Biochemist: The target is a MarR family winged helix-turn-helix transcriptional regulator from Arthrobacter zhaoguopingii.

Target sequence: MRTPPSYFTNEELRAWGGFLKLNARITTELSLALESSLRLRLVEYEVLLKLATSPEGSLPMSRLAERSYLTLSQSGLSRLVERLRSRGLLTRETCETGDRRSVMVTITPQGRALWEKASAAHAARVRELFLNQLEPEELSGLGDLWQRVLARYDME

Starting minibinder: QSAAEKRLIKLWEEWNRLQLEFAEALADSDDDDTYEIQIYFNNKFADLIDKLEEANAEYQKEQQ

A model of the two together, with the target as the first chain:
């Protein structure tokens, strides 16, 4: 039995714990900045991001629900989209195909402008809190490390 | 069983309790506050990691 008092070496705990602490710090800072200055929840920002980086700023509702870092039910996503629509940040439109369940969601110019402000603020904080603390070789090495570790999870 | 070992055991028990509370909060959530729940618990885990690092270092020192 591996004893509960020593699940990790000090080196392992520092590496894993460092990741957890940094993620918590950055996520908290982004969430506070989005809510206080832009009245935008982090999950709403991620929906706008997905639309803004899609062709013509549009996605079917089903594609918007697909795997990302979001974990939302269909009803939860529908409520979120309606909240953003009521603020003028996106539109939704039913397609006139034989399948009436096709709903297209499109980011508006207002939504894109808000997303751009949020993205600029996010990038600035990530640099301030994390990326600017790294020497160029450390930054490159970290990128290579993440690519190697994450490669096993990109296979479907 | 040293004081460092007892403290470390207690901190890991607290970690497990937080994991259960996190899972229960997600199960009870209204979906659109999932990120707020994640942020709240991530900060709790981060605080606990600081204590775990300190306690683990003390425990490992005693094993030398």
């Amino acid at each position: 039995m591996r004893t509960p008092p020593s699940y990790f070496t000090n080196e392992e705990l520092r590496a894993w714990g460092g990741f957890l602490k940094l993620n918590a710090r950055i996520t908290t800072e982004l969430s506070l900045a989005l809510e206080s200055s832009l009245r935008l929840r982090l999950v709403e920002y991620e929906v706008l991001l997905k639309l803004a980086t899609s062709p013509e700023g549009s996605l079917p509702m089903s594609r918007l629900a697909e795997r990302s870092y979001l974990t939302l039910s269909q009803s939860g996503l529908s409520r979120l989209v309606e909240r953003l629509r009521s603020r003028g940040l996106l539109t939704r439109e039913t397609c006139e195909t034989g399948d009436r369940r096709s709903v297209m969601v499109t980011i508006t110019p207002q939504g894109r402008a808000l997303w751009e402000k949020a993205s600029a603020a996010h990038a600035a904080r990530v640099r301030e809190l994390f990326l600017n603390q790294l020497e160029p070789e450390e930054l490159s090495g970290l990128g290579d490390l993440w690519q190697r570790v994450l490669a096993r999870y990109d296979m479907e | 069983q040293s004081a460092a070992e007892k403290r470390l055991i207690k901190l890991w028990e607290e970690w497990n309790r937080l994991q259960l509370e996190f899972a229960e909060a997600l199960a009870d959530s209204d979906d659109d506050d999932t990120y707020e729940i994640q942020i709240y618990f991530n900060n709790k885990f981060a605080d606990l990691i600081d204590k775990l690092e300190e306690a683990n270092a003390e425990y490992q020192k005693e094993q030398q």

Structural biologist: Every structure and effect we discuss is computed, with none measured by experiment.

Biochemist: The first mutant swaps the binder's Trp12 to Phe, Tyr35 to Ala and Asn56 to Leu. Does the predicted fit improve?

Structural biologist: No, predicted binding worsens greatly, and the binder cannot be placed reliably. Originally, Trp12 in helix 1 rests against the target's Tyr7 and Phe8. In helix 2, Tyr35 meets target Leu42, Val43, Glu46 and Leu70, while Asn56 hydrogen-bonds to target Asn10 and the Phe8 backbone, which a leucine side chain cannot do. Any of these swaps could be responsible.

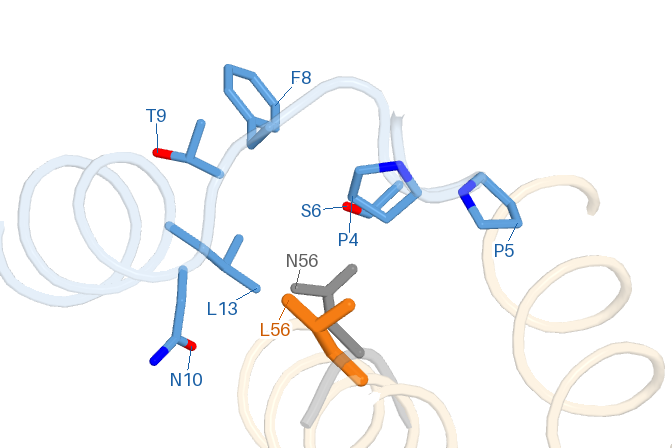
Asn56 to Leu near target Phe8, Asn10 and Leu13, with the old side chain gray, the new one orange and target residues blue. Here and below, any dashes link polar atoms that lie close in one sampled model; some don't hold up in repeat predictions, and the text doesn't count them.

Biochemist: Is the Tyr35 to Glu mutant a stronger binder in the predictions?

Structural biologist: Yes, stronger. It gives up tyrosine's hydrogen bond to target Glu46 but forms others with target Ser31 and the backbone of Leu42 and Val43. A carboxylate accepts hydrogen bonds well from backbone NH groups, which probably explains the gain. This becomes the baseline.

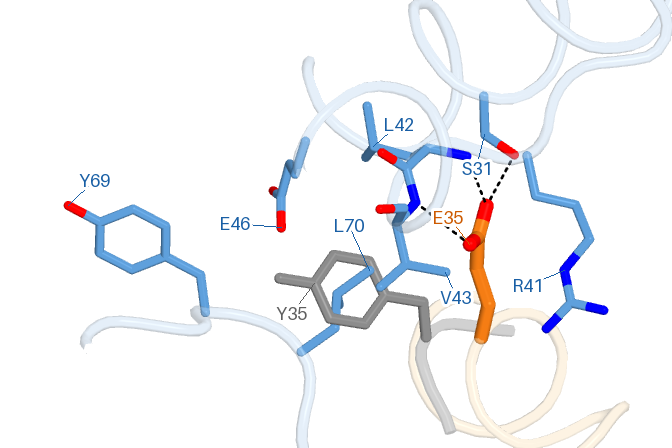
Tyr35 to Glu among target Ser31, Leu42, Val43 and Glu46.

Biochemist: Claim: with Glu35 to Gln and Leu52 to Met, the mutant and the baseline bind about equally. True or false?

Structural biologist: False; it is predicted to bind far worse, with no trustworthy arrangement of the complex. Leu52, in helix 2, only grazes target Leu13. Glutamine keeps glutamate's shape but loses the charge and turns one acceptor into a donor, so I suspect position 35, though the swaps aren't separated.

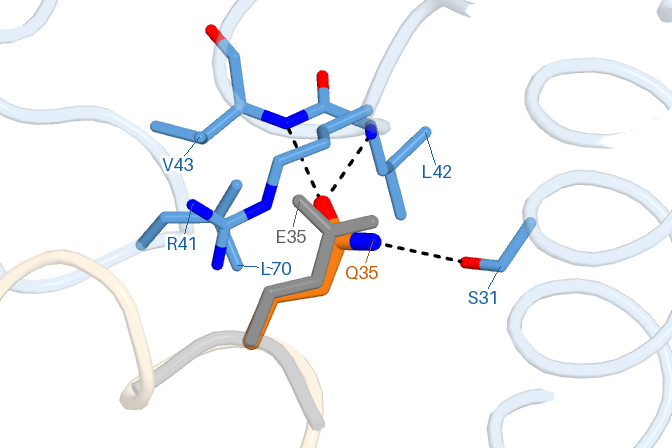
Glu35 to Gln beside target Ser31, Leu42 and Val43.

Biochemist: I'd welcome your opinion on whether Gln38 to His pushes affinity up or down.

Structural biologist: Neither direction, the predictions suggest. This helix 2 glutamine just brushes target Leu70 and Thr71, and histidine makes no lasting contact here, so little changes. We keep the baseline.

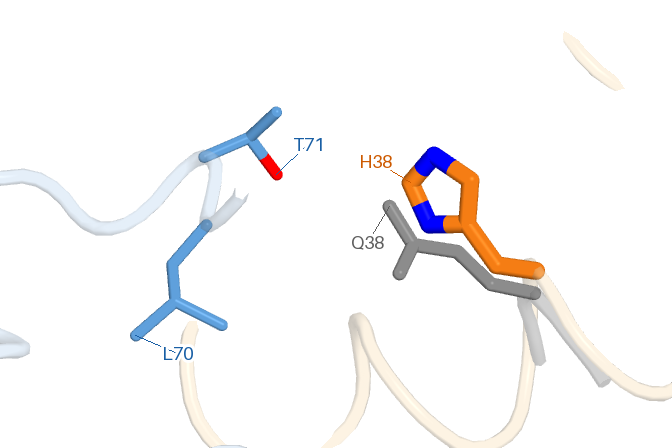
Gln38 to His near target Leu70 and Thr71.

Biochemist: Weaker or stronger: the binder with Asn16 to Asp, Gln38 to His and Gln60 to Glu?

Structural biologist: Stronger, as modelled. Near the end of helix 2, Glu60 trades hydrogen bonds with target Ser6 and Phe8 for bonds to the side chain and backbone of target Asn10. His38 now leans on target Leu70, while position 16, in helix 1, makes no persistent contact either way. Glu60 is a plausible contributor, but it isn't isolated. All three enter the baseline.

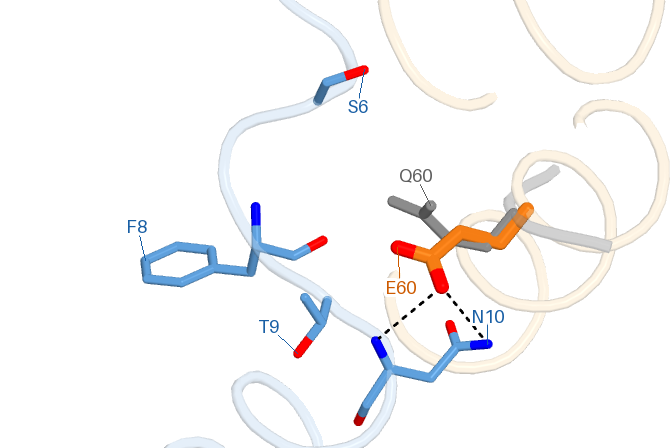
Gln60 to Glu with target Ser6, Phe8, Thr9 and Asn10.

Biochemist: Do Glu53 to Val and Glu54 to Val improve the modelled complementarity?

Structural biologist: No, predicted binding falls sharply. Val53 still touches target Leu13 and Arg14 but cannot keep the salt bridge to target Lys21, and the binder's Glu60 loses a hydrogen bond to target Asn10. Position 54 stays clear of the target. Two beta-branched residues may also unsettle helix 2, so I can't single out a cause.

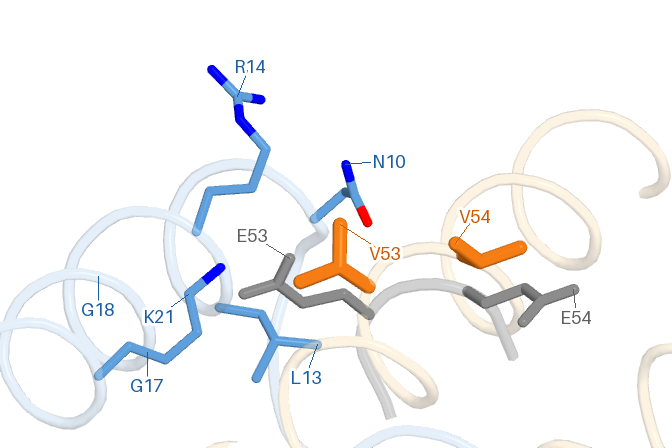
Glu53 to Val and Glu54 to Val near target Leu13, Arg14 and Lys21.

Biochemist: Is the Ala57 to Leu mutant expected to bind more strongly?

Structural biologist: No, about as well. This helix 2 residue hydrogen-bonds to target Asn10 through its backbone, which leucine preserves. The larger side chain adds contact with Asn10 to no evident benefit.

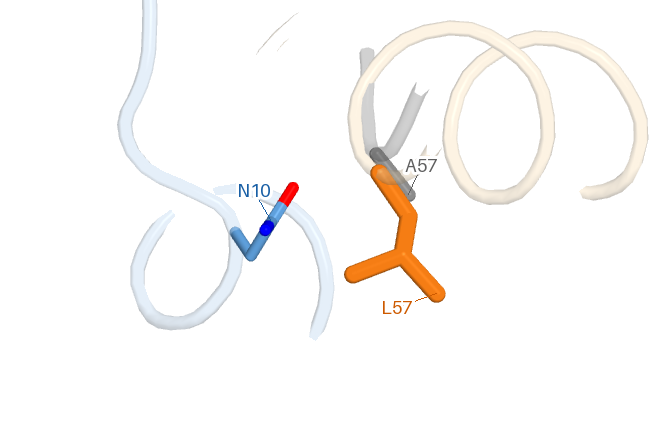
Ala57 to Leu beside target Asn10.

Biochemist: Claim: Glu36 to Tyr, Phe45 to Leu and Ile49 to Phe, all in helix 2, leave binding about equal. True or false?

Structural biologist: True, by prediction. Tyr36 exchanges a salt bridge with target Arg41 for a hydrogen bond to the target's own Glu35. Phe49 still covers target Trp16, Gly17 and Leu20, gaining Leu13 and leaving Lys21. Position 45 has no regular partner. Gains and losses may cancel, and the baseline stands.

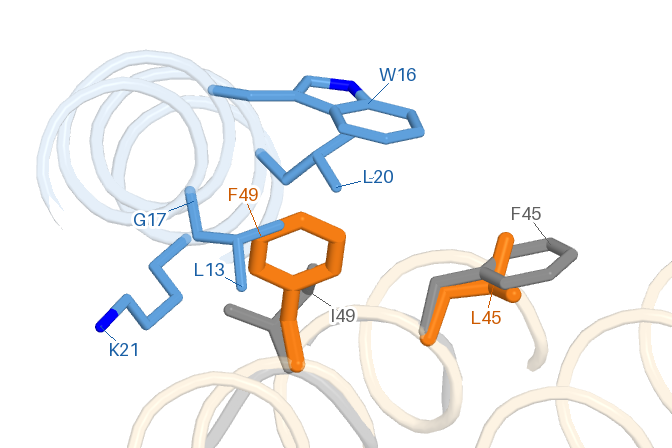
Ile49 to Phe and Phe45 to Leu near target Leu13, Trp16, Gly17 and Leu20.

Biochemist: What's your view on Thr34 to Glu: affinity up or down?

Structural biologist: Neither, as computed. Early in helix 2, glutamate keeps threonine's contact with target Leu72 and adds hydrogen bonds to the side chain and backbone of target Ser73. Those look useful, so the contacts don't explain the flat result. Threonine stays.

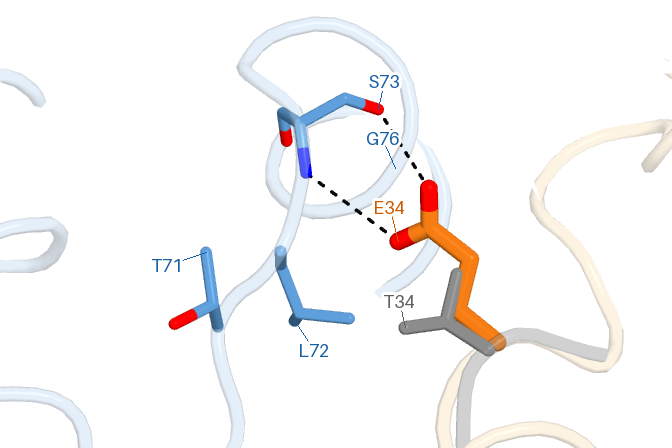
Thr34 to Glu alongside target Leu72 and Ser73.

Biochemist: Weaker or stronger with Ala57 to Val?

Structural biologist: Neither, in the prediction. The backbone bond to target Asn10 survives again, suggesting that the side chain matters little. Nearby, the binder's Glu60 loses a hydrogen bond to Asn10 and gains a salt bridge with target Arg2.

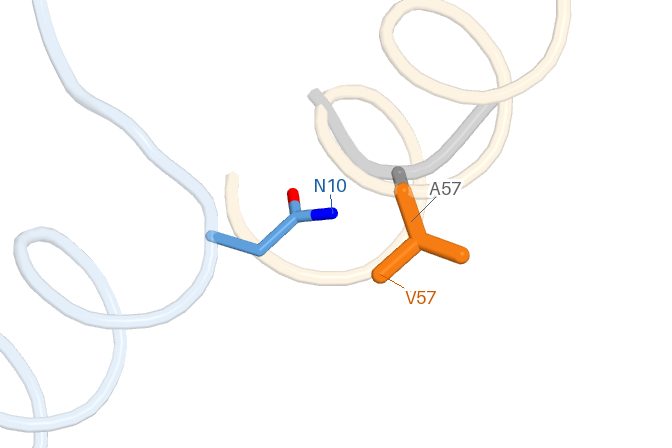
Ala57 to Val next to target Asn10.

Biochemist: Does Ile49 to Met improve the predicted fit?

Structural biologist: No, predicted binding is essentially unchanged. Methionine holds on to target Trp16 and Gly17 and reaches Leu13, but leaves Leu20 and Lys21. The binder's Trp15 picks up Leu20. This patch seems to accept several hydrophobic shapes.

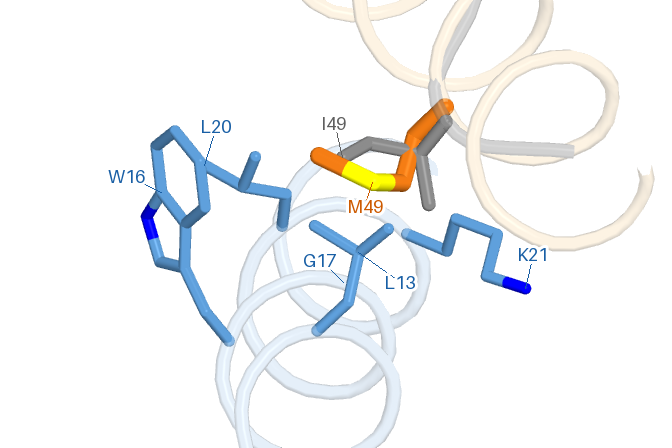
Ile49 to Met by target Leu13, Trp16, Gly17 and Leu20.

Biochemist: With Glu5 to His, Glu35 to Leu and Ala57 to Val, is the mutant a stronger binder?

Structural biologist: No, it's predicted to be much weaker. His5, in helix 1, keeps the contact with target Pro5, and Val57, harmless alone, now only skims target Asn10. Leu35 touches target Leu42 and Leu70 but forfeits glutamate's hydrogen bonds and its salt bridge to target Arg41. That is the likeliest cause: hydrophobic contact seems a poor replacement here.

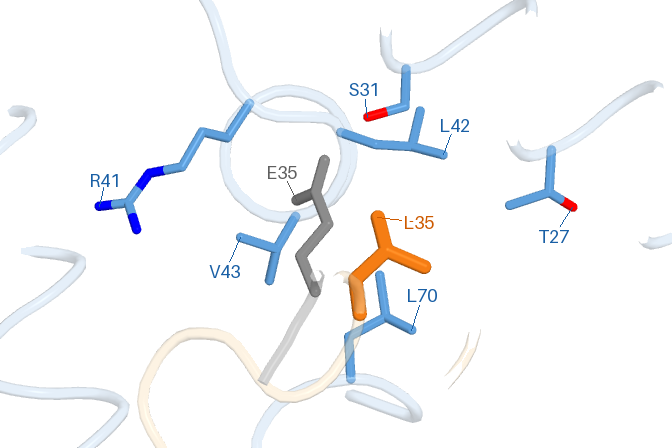
Glu35 to Leu among target Ser31, Arg41, Leu42 and Leu70.

Biochemist: Claim: the mutant with Thr34 to Glu, Ala57 to Val and Glu62 to Asp matches the baseline. True or false?

Structural biologist: True, their predicted binding is about equal. Glu34 again bonds to target Ser73, Val57 retains the backbone bond to target Asn10, and position 62, near the binder's C-terminus, engages the target with neither acid. None is carried forward.

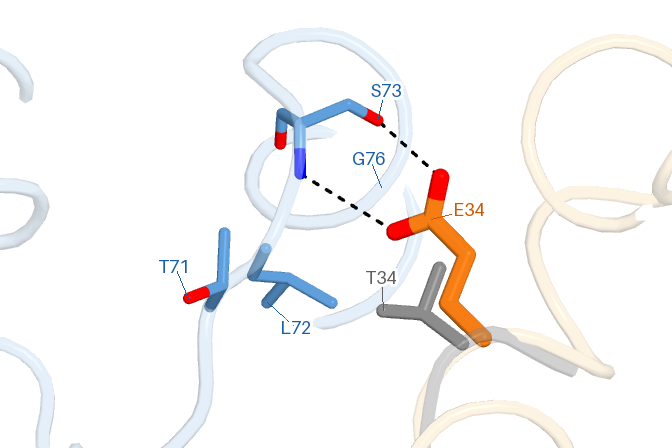
Thr34 to Glu near target Thr71, Leu72 and Ser73.

Biochemist: Which way would you say Glu5 to Arg, Glu36 to Ser and Asp50 to Pro push affinity?

Structural biologist: Far down, in the prediction, and no dependable complex emerges. In the baseline, Glu5 touches target Pro5, while Glu36 and Asp50 form salt bridges with target Arg41 and Lys21. The swaps remove both of those acids, and proline probably disrupts the middle of helix 2, though the blame can't be divided.

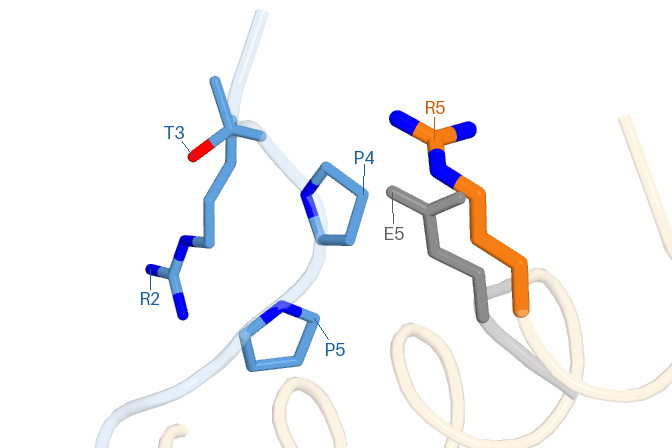
Glu5 to Arg near target Arg2, Pro4 and Pro5.

Biochemist: Weaker or stronger: Asp31 to Gly together with Thr34 to Glu?

Structural biologist: Stronger, by prediction. In the loop between the binder's helices, Asp31 gives up a hydrogen bond to target Ser73 and a salt bridge to target Arg79, leaving glycine in faint contact with target Gly76. Glu34 bonds to Ser73, and the binder's His38 gains a bond to the target's Thr71 backbone. Since Glu34 alone makes no difference, glycine may help by freeing the loop or removing a competing acid, but it is never tried by itself. Both join the baseline.

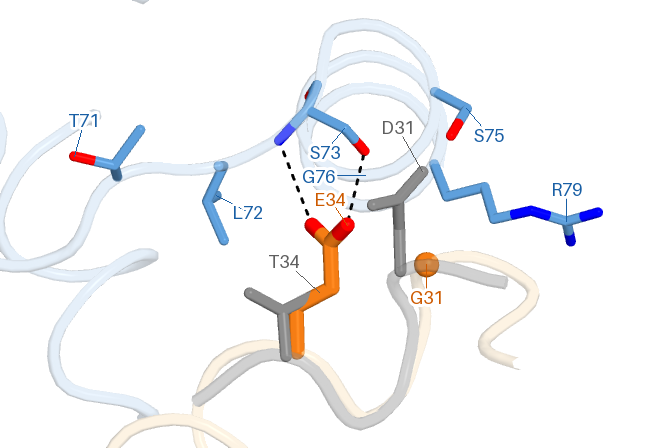
Asp31 to Gly and Thr34 to Glu beside target Ser73, Gly76 and Arg79.

Biochemist: Do Ile49 to Met, Glu53 to Val and Ala57 to Val improve complementarity?

Structural biologist: No, modelled binding stays about level. Met49 shifts toward target Leu13 again, and Val57 keeps its backbone bond. Val53 loses the salt bridge to target Lys21, and the binder's Glu60 loses its bonds to target Asn10. Similar losses accompany the steep drop with Val53 and Val54, so they can't by themselves explain it. Val54 or the different background may matter there.

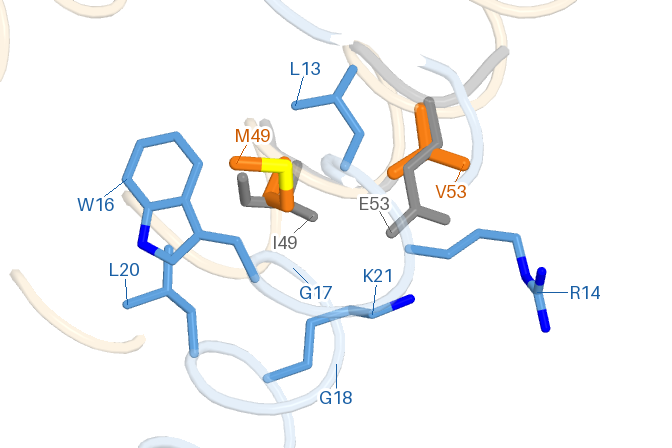
Ile49 to Met and Glu53 to Val near target Leu13, Trp16 and Lys21.

Biochemist: Is the mutant with Gln1 to Met and Glu36 to Tyr predicted to bind more tightly?

Structural biologist: No, about as well. The binder's first residue stays off the target in both forms. Tyr36 replaces the salt bridge to target Arg41 with packing and hydrogen bonds against the target's Glu35 and Arg41, apparently an even trade. The baseline remains.

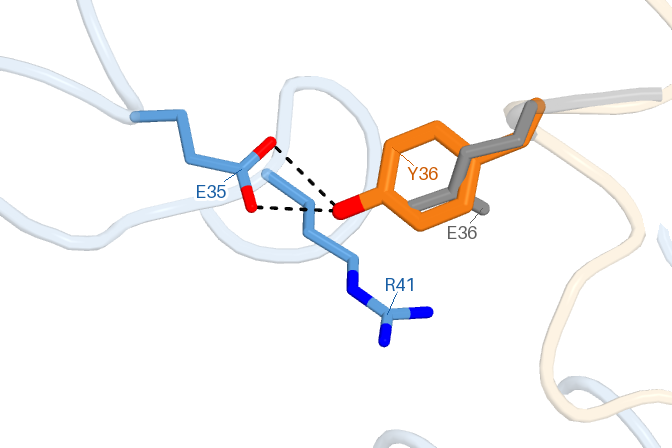
Glu36 to Tyr with target Glu35 and Arg41.

Biochemist: Claim: swapping the binder's Glu35 to Lys leaves binding about equal. True or false?

Structural biologist: False; predicted binding is far worse. Lysine finds a salt bridge with target Glu46 but loses the hydrogen bonds to target Ser31 and the Leu42 and Val43 backbone. The binder's His38 also loses its contacts. This lone swap supports the inference that the site wants a charged acceptor.

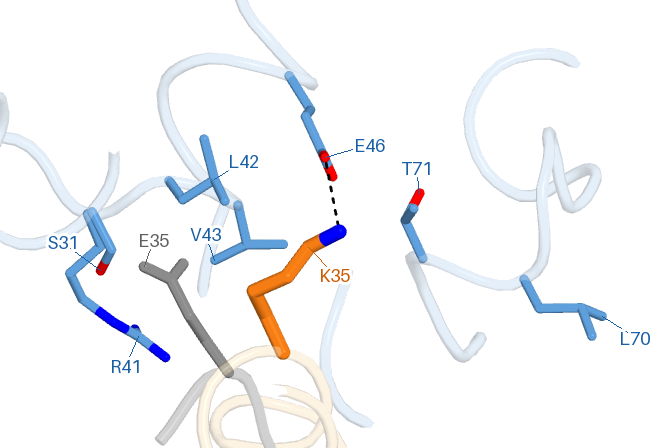
Glu35 to Lys among target Ser31, Leu42, Val43 and Glu46.

Biochemist: Which design comes out best overall?

Structural biologist: The one carrying Asn16 to Asp, Asp31 to Gly, Thr34 to Glu, Tyr35 to Glu, Gln38 to His and Gln60 to Glu. It is predicted to bind far better than the start, with a confidently modelled interface.

Its sequence: QSAAEKRLIKLWEEWDRLQLEFAEALADSDGDDEEEIHIYFNNKFADLIDKLEEANAEYEKEQQ

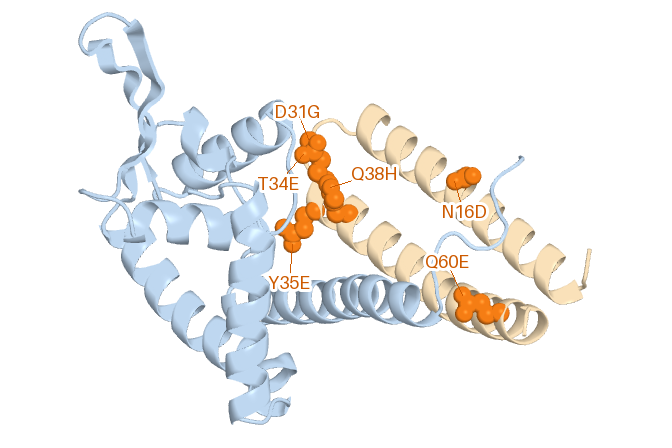
The final complex, with the target pale blue, the binder pale orange and side chains that differ from the start as orange spheres.

Biochemist: So what does this target want from a binder?

Structural biologist: Above all, the predictions favor glutamate at binder position 35, bonding to target Ser31 and the Leu42 and Val43 backbone. Nearby, they favor Glu34 against target Ser73 when paired with Gly31. His38 by target Leu70 and Thr71, and Glu60 by target Asn10, belong to the favored set, though their benefit appears only in combination.

Binder position 49 suits a hydrophobic side chain over target Trp16 and Gly17, whether isoleucine, methionine or phenylalanine. The binder's aromatic Trp12 and Trp15 meet target Tyr7, Phe8 and Trp16, its polar Asn56 bonds to target Phe8 and Asn10, and its acidic Asp50 pairs with target Lys21, although none is tested alone. Position 36 tolerates glutamate or tyrosine, and 57 tolerates alanine, valine or leucine.

The predictions disfavor lysine at 35 and, less certainly because other swaps accompany them, alanine, glutamine or leucine there. They also suggest avoiding adjacent valines at 53 and 54, and probably proline within helix 2.